Engineer: The target is an acyl carrier protein from the Terrabacteria group: MFEKVRTMLLEYVDVDPRTITPETEFLKDLKVTSYDILTMVGELEDEFGIHISDDELKDMLTVGDLAKYLSENV

The starting nanobody, numbered sequentially along its chain, is: QVQLQESGGGLVQAGGSLRLSCAAAGRSVSEFVMGWFRQAPGKEREFVGTMRAKGGRTYYADSVKGRFIISRDNAKNTVYLQMNSLKPEDTAVYYCAARDLSSKRKREGDYWGQGTQVTVSS

Co-folded model of the target and the binder:
Amino acid sequence: MFEKVRTMLLEYVDVDPRTITPETEFLKDLKVTSYDILTMVGELEDEFGIHISDDELKDMLTVGDLAKYLSENV
Amino acid sequence: QVQLQESGGGLVQAGGSLRLSCAAAGRSVSEFVMGWFRQAPGKEREFVGTMRAKGGRTYYADSVKGRFIISRDNAKNTVYLQMNSLKPEDTAVYYCAARDLSSKRKREGDYWGQGTQVTVSS
């Protein structure tokens, strides 16, 4: 799931893909916005037929956090 | 292409309500991830809330959650921001945005309205 999330992030930011790791923070390290994150999350929910609650989203600071959630819930 | 025009801004007393409209022309609002933003004088533009294209699920910034409601009227091709329990801190120019999910570079598929002023007096 990490590779999936990394590939999606490259649609929003222009960074070297090799700089994105599981420890990379969405807001702090990548400068993605809440609008970007919520757009990306919505696409993932539609693709996998899942629902990610607001409380669950608050706990997802890093790329690895989201990838782990997807691995556990898809 | 889509053109967005906000309306409904104005002066309102604290505790009051106001409904903003974002009328779209050219394409249907249901094709986009719709967003609302605001910018107070001397501050950076702040995310307010968004509505997904599919299914219409909404998300809000913590500062407005429970007070603001985004809705969509596909027949009028319009998205609304219902603002309740207004506070002086809500004073800003409010912007509507539409994000085209078909863009390969997502931020390059963003369209913006011109903004509407909301002023909340104490």

Analyst: Every structure and binding effect here is a model's prediction, presumably a fair guess but never a measurement.

Engineer: What do R57Y and Y59N do in the nanobody's CDR2?

Analyst: The pair is predicted to be advantageous and becomes the incumbent. R57 formed salt bridges with the target's E45 and D54. In a shifted pose, Y57 lies against the target's L38, D54, L57 and K58, with its backbone hydrogen-bonded to D54. Position 59 leaves the target's L38, L57 and E45 to hydrogen-bond with its S34. The ring at 57 seems to take over the leucine patch, though the changes aren't tested separately.

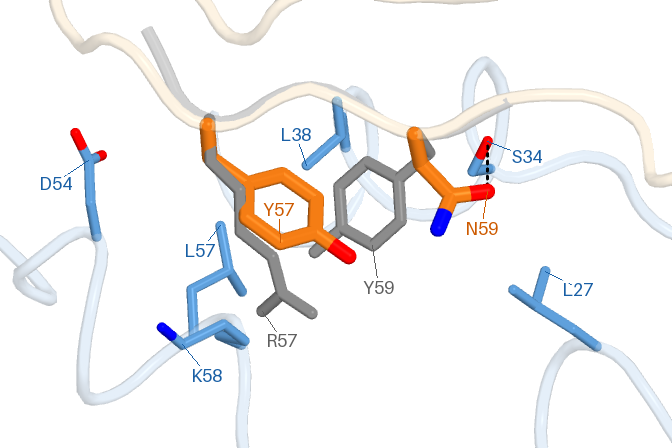
R57Y and Y59N by target S34, L38, D54 and L57, with the old binder overlaid on the new pose; old side chains are gray, new ones orange and target residues blue. The close-ups each come from a single predicted structure, whose polar contacts are dashed; the description keeps to bonds found in a majority of the models.

Engineer: And T50L in CDR2 with S103R in CDR3?

Analyst: Predicted affinity is much lower. T50 touched the target's S34, Y35 and L38; leucine loses S34, and the pose moves. Position 103 has no stable contact either way, so I suspect the added bulk at 50.

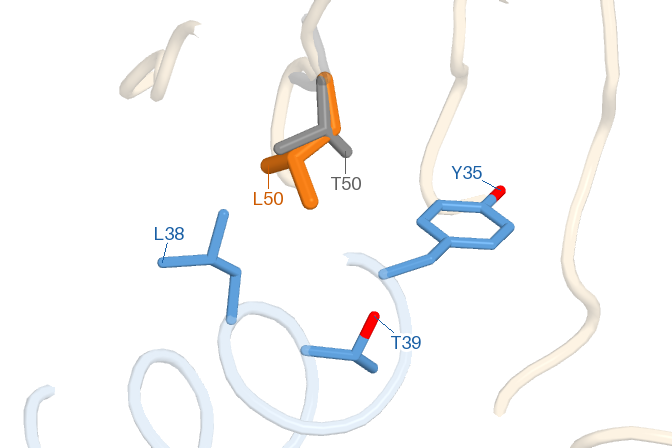
T50L by target Y35, L38 and T39, with the old binder overlaid on the new pose.

Engineer: What about M34L in CDR1 with R52Y in CDR2?

Analyst: That mutant is predicted to be very damaging. Position 34 only grazes the target's Y35, before and after. R52 paired with the target's E45 and D54 and hydrogen-bonded to its I52 backbone. Tyrosine packs more widely and hydrogen-bonds to E45, but probably cannot replace a positive charge between acids.

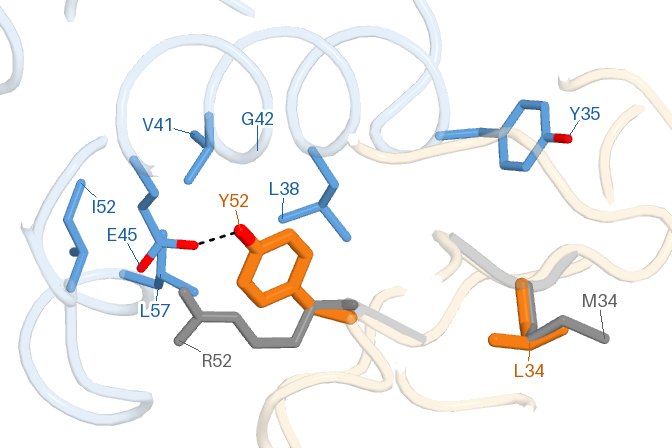
R52Y and M34L with target Y35, L38, E45 and I52.

Engineer: How do R99M and L101E fare in CDR3?

Analyst: They lower predicted affinity. Methionine keeps R99's packing on the target's Y35 and T39 but gives up the salt bridge to its D36. L101 rested on the target's T39 and G42, whereas glutamate brings a negative charge near its E45. Either change could hurt on so acidic a surface.

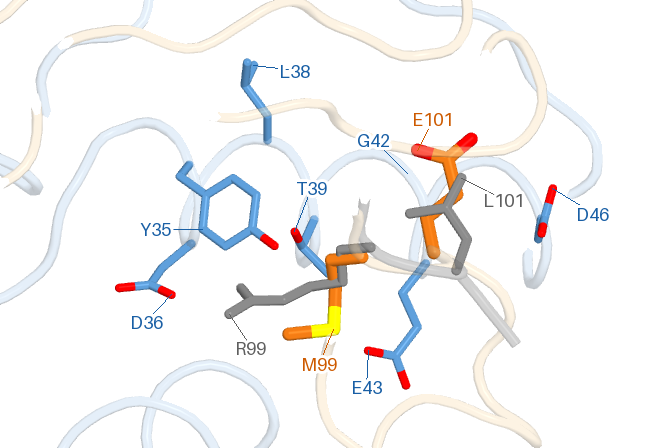
L101E and R99M with target Y35, D36, T39 and G42.

Engineer: What does T50S do alone?

Analyst: Predicted affinity rises, making this the incumbent. Threonine packed against the target's S34, Y35 and L38. Serine stays on Y35 and hydrogen-bonds to S34, so shedding the methyl group may let the hydroxyl settle into a better position.

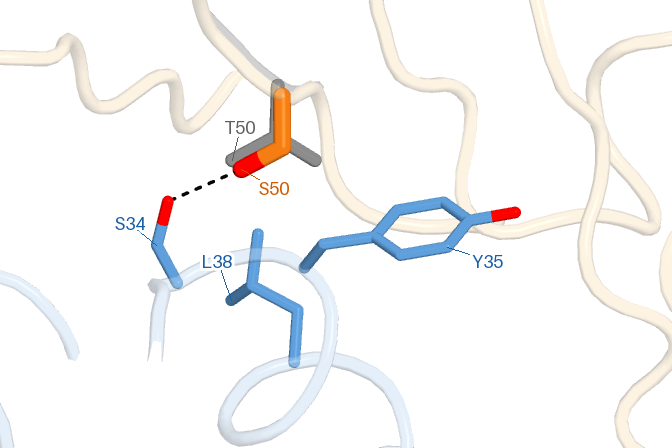
T50S beside target S34, Y35 and L38.

Engineer: And V33G in CDR1 with G56S in CDR2?

Analyst: Together they are predicted to be severely damaging. V33 covered the target's Y35 and L38, while glycine hardly reaches Y35. S56 keeps the backbone hydrogen bond to the target's D54 and adds a side-chain bond. The lost hydrophobic cover is the likelier cause.

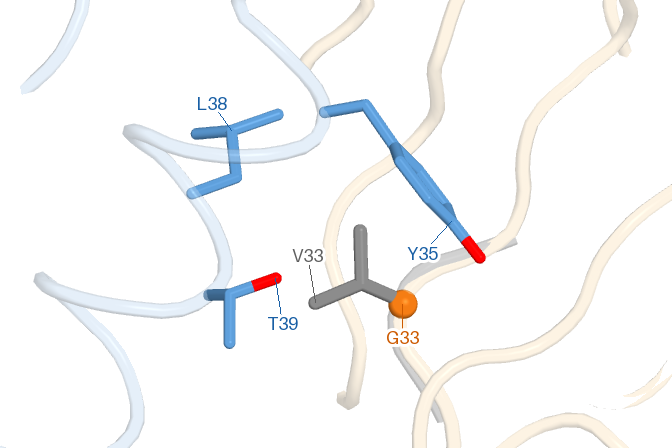
V33G near target Y35, L38 and T39.

Engineer: What follows from S50M with Y57F?

Analyst: A steep fall in predicted affinity. Methionine packs on the target's Y35 and L38 but loses serine's hydrogen bond to its S34, and F57 holds none of tyrosine's contacts steadily. The longer side chain at 50 may push CDR2 away, so I can't simply blame the missing tyrosine hydroxyl.

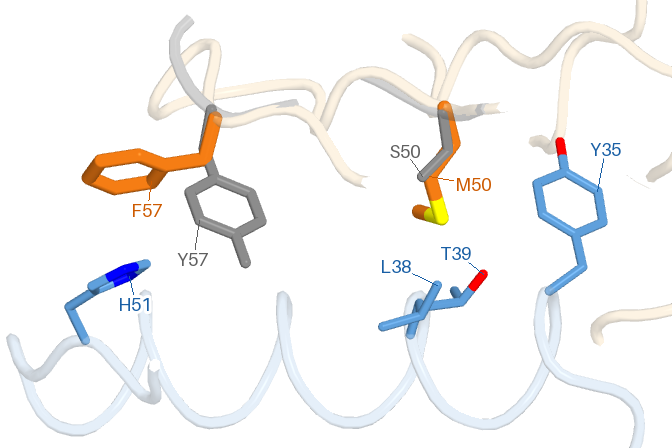
Y57F and S50M with target Y35, L38 and H51, with the old binder overlaid on the new pose.

Engineer: How about L101Y and S102I in CDR3?

Analyst: This mutant is predicted to be advantageous and takes over as incumbent. Y101 keeps leucine's contacts with the target's T39 and G42 and extends to its E43. Position 102, previously without a stable partner, now brushes the target's D46. Broader coverage of this helix may be the benefit, from either change or both.

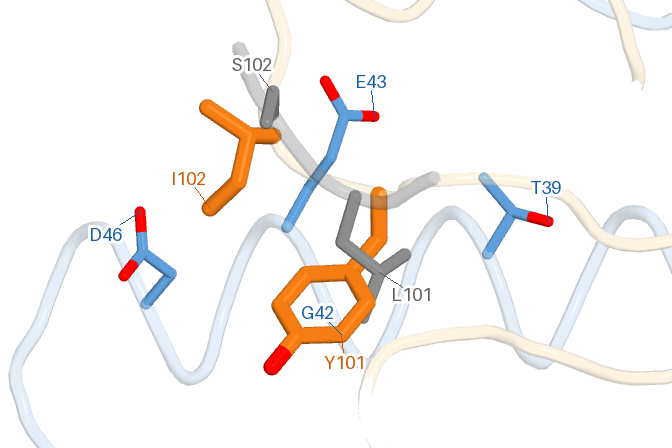
L101Y and S102I along target T39, G42, E43 and D46.

Engineer: What if Y57R restores the original arginine?

Analyst: Predicted affinity drops sharply. Arginine still touches the target's D54 and K58 but leaves its L38 and L57, and the nanobody's G56 and N59 lose their hydrogen bonds. As a lone change, it shows that this design favors tyrosine, plausibly for covering the leucines and steadying the loop.

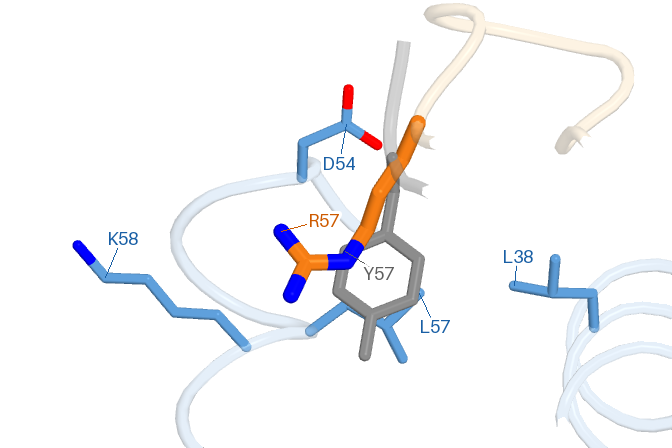
Y57R near target L38, D54, L57 and K58.

Engineer: And Y57L with M51W, also in CDR2?

Analyst: Those are predicted to be highly damaging. Leucine keeps most of tyrosine's contacts but misses the target's L38, and the nanobody's N59 loses its hydrogen bond to the target's S34. Position 51 only skims that L38 as either residue, though tryptophan might distort the loop from within.

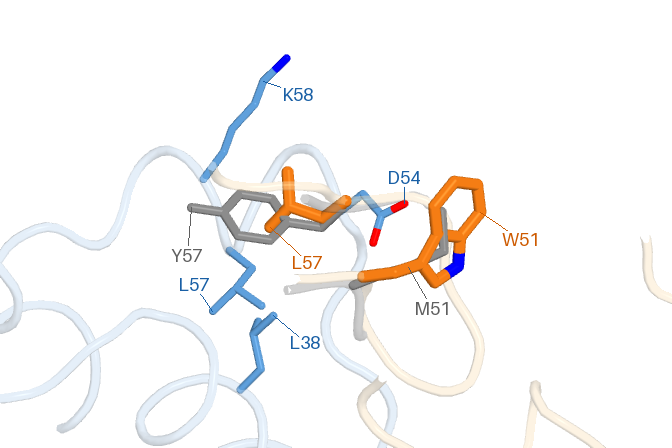
Y57L and M51W with target L38, D54, L57 and K58.

Engineer: What does G55W do in the CDR2 turn?

Analyst: It greatly lowers predicted affinity. Glycine lay lightly against the target's D54. Tryptophan reaches the target's H51, but the nanobody's G56 and N59 lose their hydrogen bonds to the target's D54 and S34. The turn may need glycine's small size or backbone freedom.

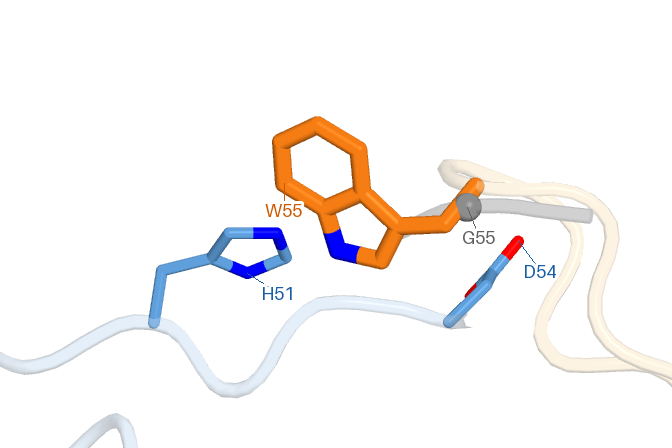
G55W beside target H51 and D54.

Engineer: How do G56N in CDR2 and E108L in CDR3 compare?

Analyst: Predicted affinity is higher, and both enter the incumbent. The contacts don't explain it: N56 keeps glycine's backbone bond to the target's D54, position 108 has no stable partner either way, and the nanobody's Y101 slips off the target's E43. Removing a negative charge near an acidic protein might help.

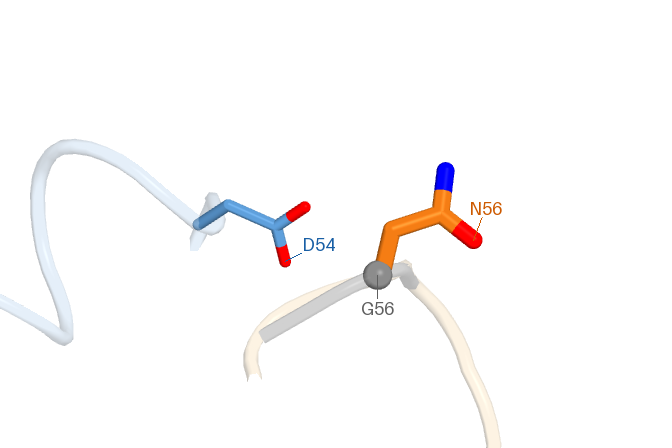
G56N beside target D54.

Engineer: What about R52F with R99S?

Analyst: The pair is predicted to be very damaging. The mutant has no reliable pose, so its contacts can't be read. The arginines supplied salt bridges to the target's E45, D54 and D36, and losing them together plausibly unmoors both loops.

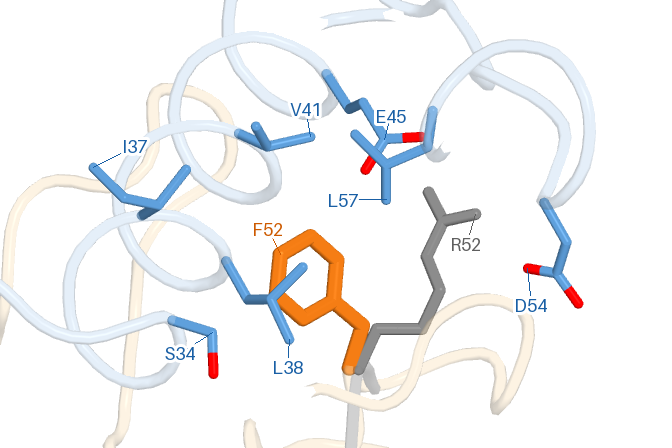
R52F near target L38, E45, D54 and L57, with the mutant overlaid on the earlier pose.

Engineer: And G55R with K106Y in CDR3?

Analyst: Predicted affinity goes down. R55 gains a salt bridge to the target's E45 and a hydrogen bond to its H51. Y106 keeps lysine's hydrogen bond to the target's Y12 and touches its T39, but forfeits salt bridges to its E11 and E43. The cost could lie there or in replacing the glycine.

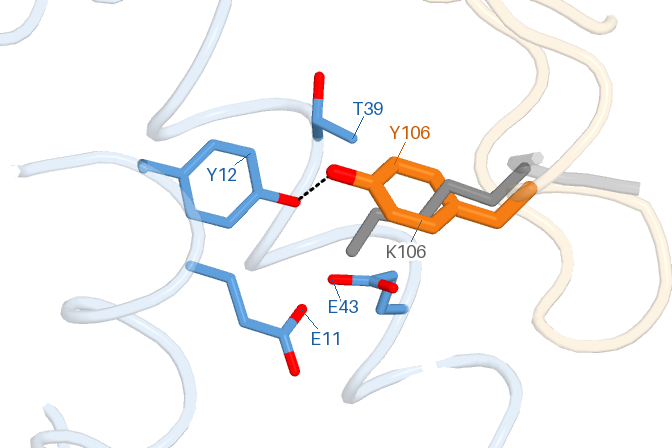
K106Y among target E11, Y12, T39 and E43.

Engineer: How does S50R with N59L fare?

Analyst: It is predicted to be severely damaging, and no dependable pose emerges. Both original residues hydrogen-bonded to the target's S34. Leucine's side chain cannot do that, and arginine is probably too long for the space serine occupied.

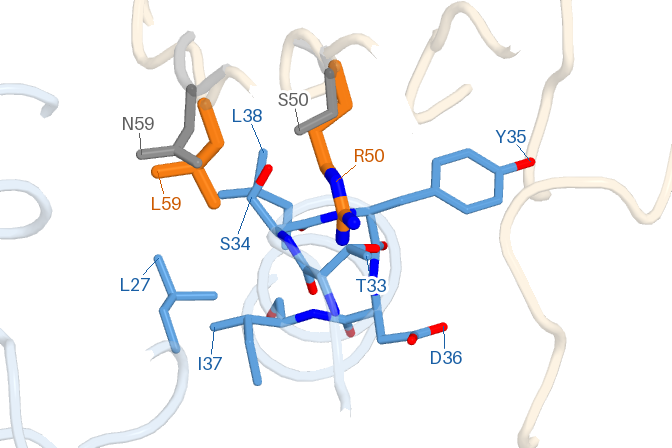
S50R and N59L near target S34, Y35 and L38, with the mutant overlaid on the earlier pose.

Engineer: What do K54Q and G55V do in CDR2?

Analyst: Predicted affinity is far lower. Glutamine loses lysine's faint contact with the target's H51. Valine presses on the target's D54, while the nanobody's N59 and D110 lose hydrogen bonds to the target's S34 and Y35. A branched residue may strain the turn, and the lost positive charge may also matter.

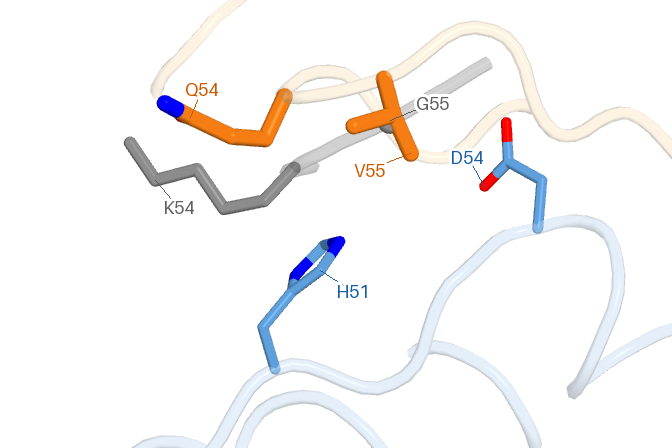
G55V and K54Q near target H51 and D54.

Engineer: And G55S with S103Q?

Analyst: That combination is predicted to be damaging. S55 hydrogen-bonds to the target's D54, but the nanobody's N56 and Y57 lose their backbone bonds to it, and N59 loses its bond too. Glutamine at 103 gives up serine's hydrogen bond to the target's E43. Even a small side chain at 55 may unsettle CDR2, though either change could be responsible.

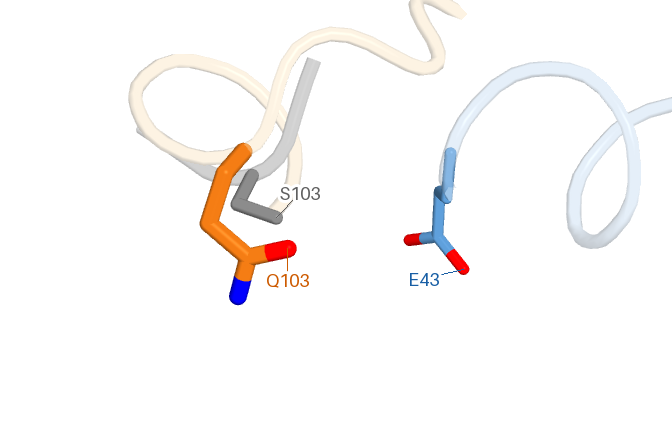
S103Q beside target E43.

Engineer: What about Y101P and S103P?

Analyst: They are predicted to be tolerated, with affinity about level, so the incumbent stays. P101 touches the target's T39 and G42 as tyrosine did, and P103 swaps the hydrogen bond to its E43 for packing. This stretch apparently accepts other shapes, with proline's rigidity perhaps offsetting the lost bond.

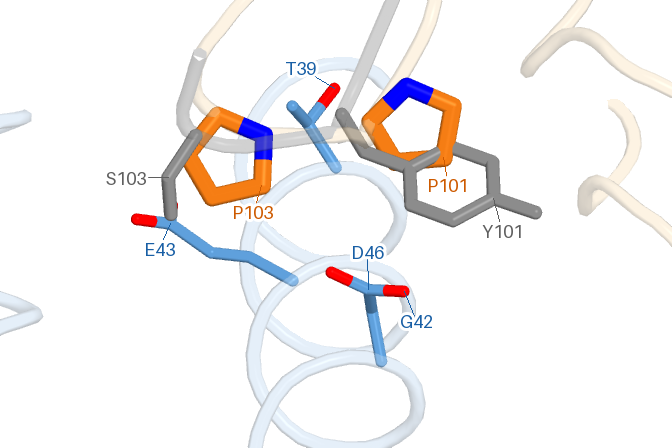
Y101P and S103P along target T39, G42, E43 and D46.

Engineer: Which design comes out best overall?

Analyst: The one carrying T50S, G56N, R57Y, Y59N, L101Y, S102I and E108L. Its predicted affinity is far higher than the starting nanobody's, and its interface is modelled with confidence. Its sequence is: QVQLQESGGGLVQAGGSLRLSCAAAGRSVSEFVMGWFRQAPGKEREFVGSMRAKGNYTNYADSVKGRFIISRDNAKNTVYLQMNSLKPEDTAVYYCAARDYISKRKRLGDYWGQGTQVTVSS

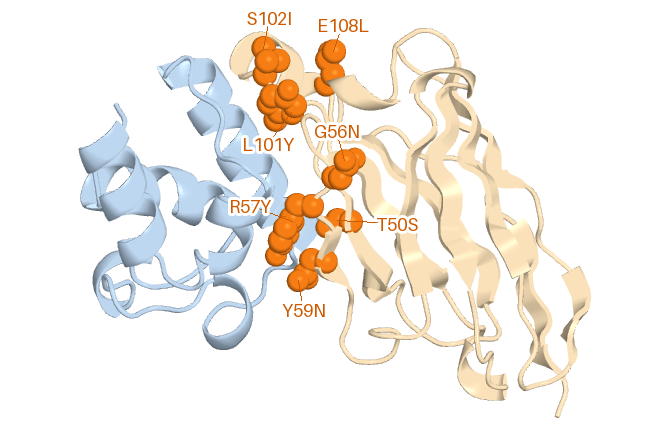
The final complex, with the target pale blue, the binder pale orange and side chains that differ from the start as orange spheres.

Engineer: So what does this target want from a binder?

Analyst: The predictions favor hydrophobic cover for the target's Y35, L38 and L57, bordered by positive charge. On the nanobody, V33 and the framework's F37 and F47 surround the target's Y35, while Y57 spans its leucines. Small polar residues, S50 and N59, suit the target's S34. The binder's R52 meets the target's E45 and D54, R99 meets its D36, and K106 meets its E11 and E43. Position 101 is more permissive, with tyrosine or proline lying over the target's T39 and G42.

The predictions argue against bulk at the binder's position 50, replacing Y57 or G55, stripping away V33, neutralizing those basic residues, or placing an acid at 101. Most of these warnings come from paired changes, and only Y57R and G55W are predicted to be damaging in isolation. New contacts seem to count for little when the existing salt bridges or CDR2 hydrogen bonds are lost in exchange.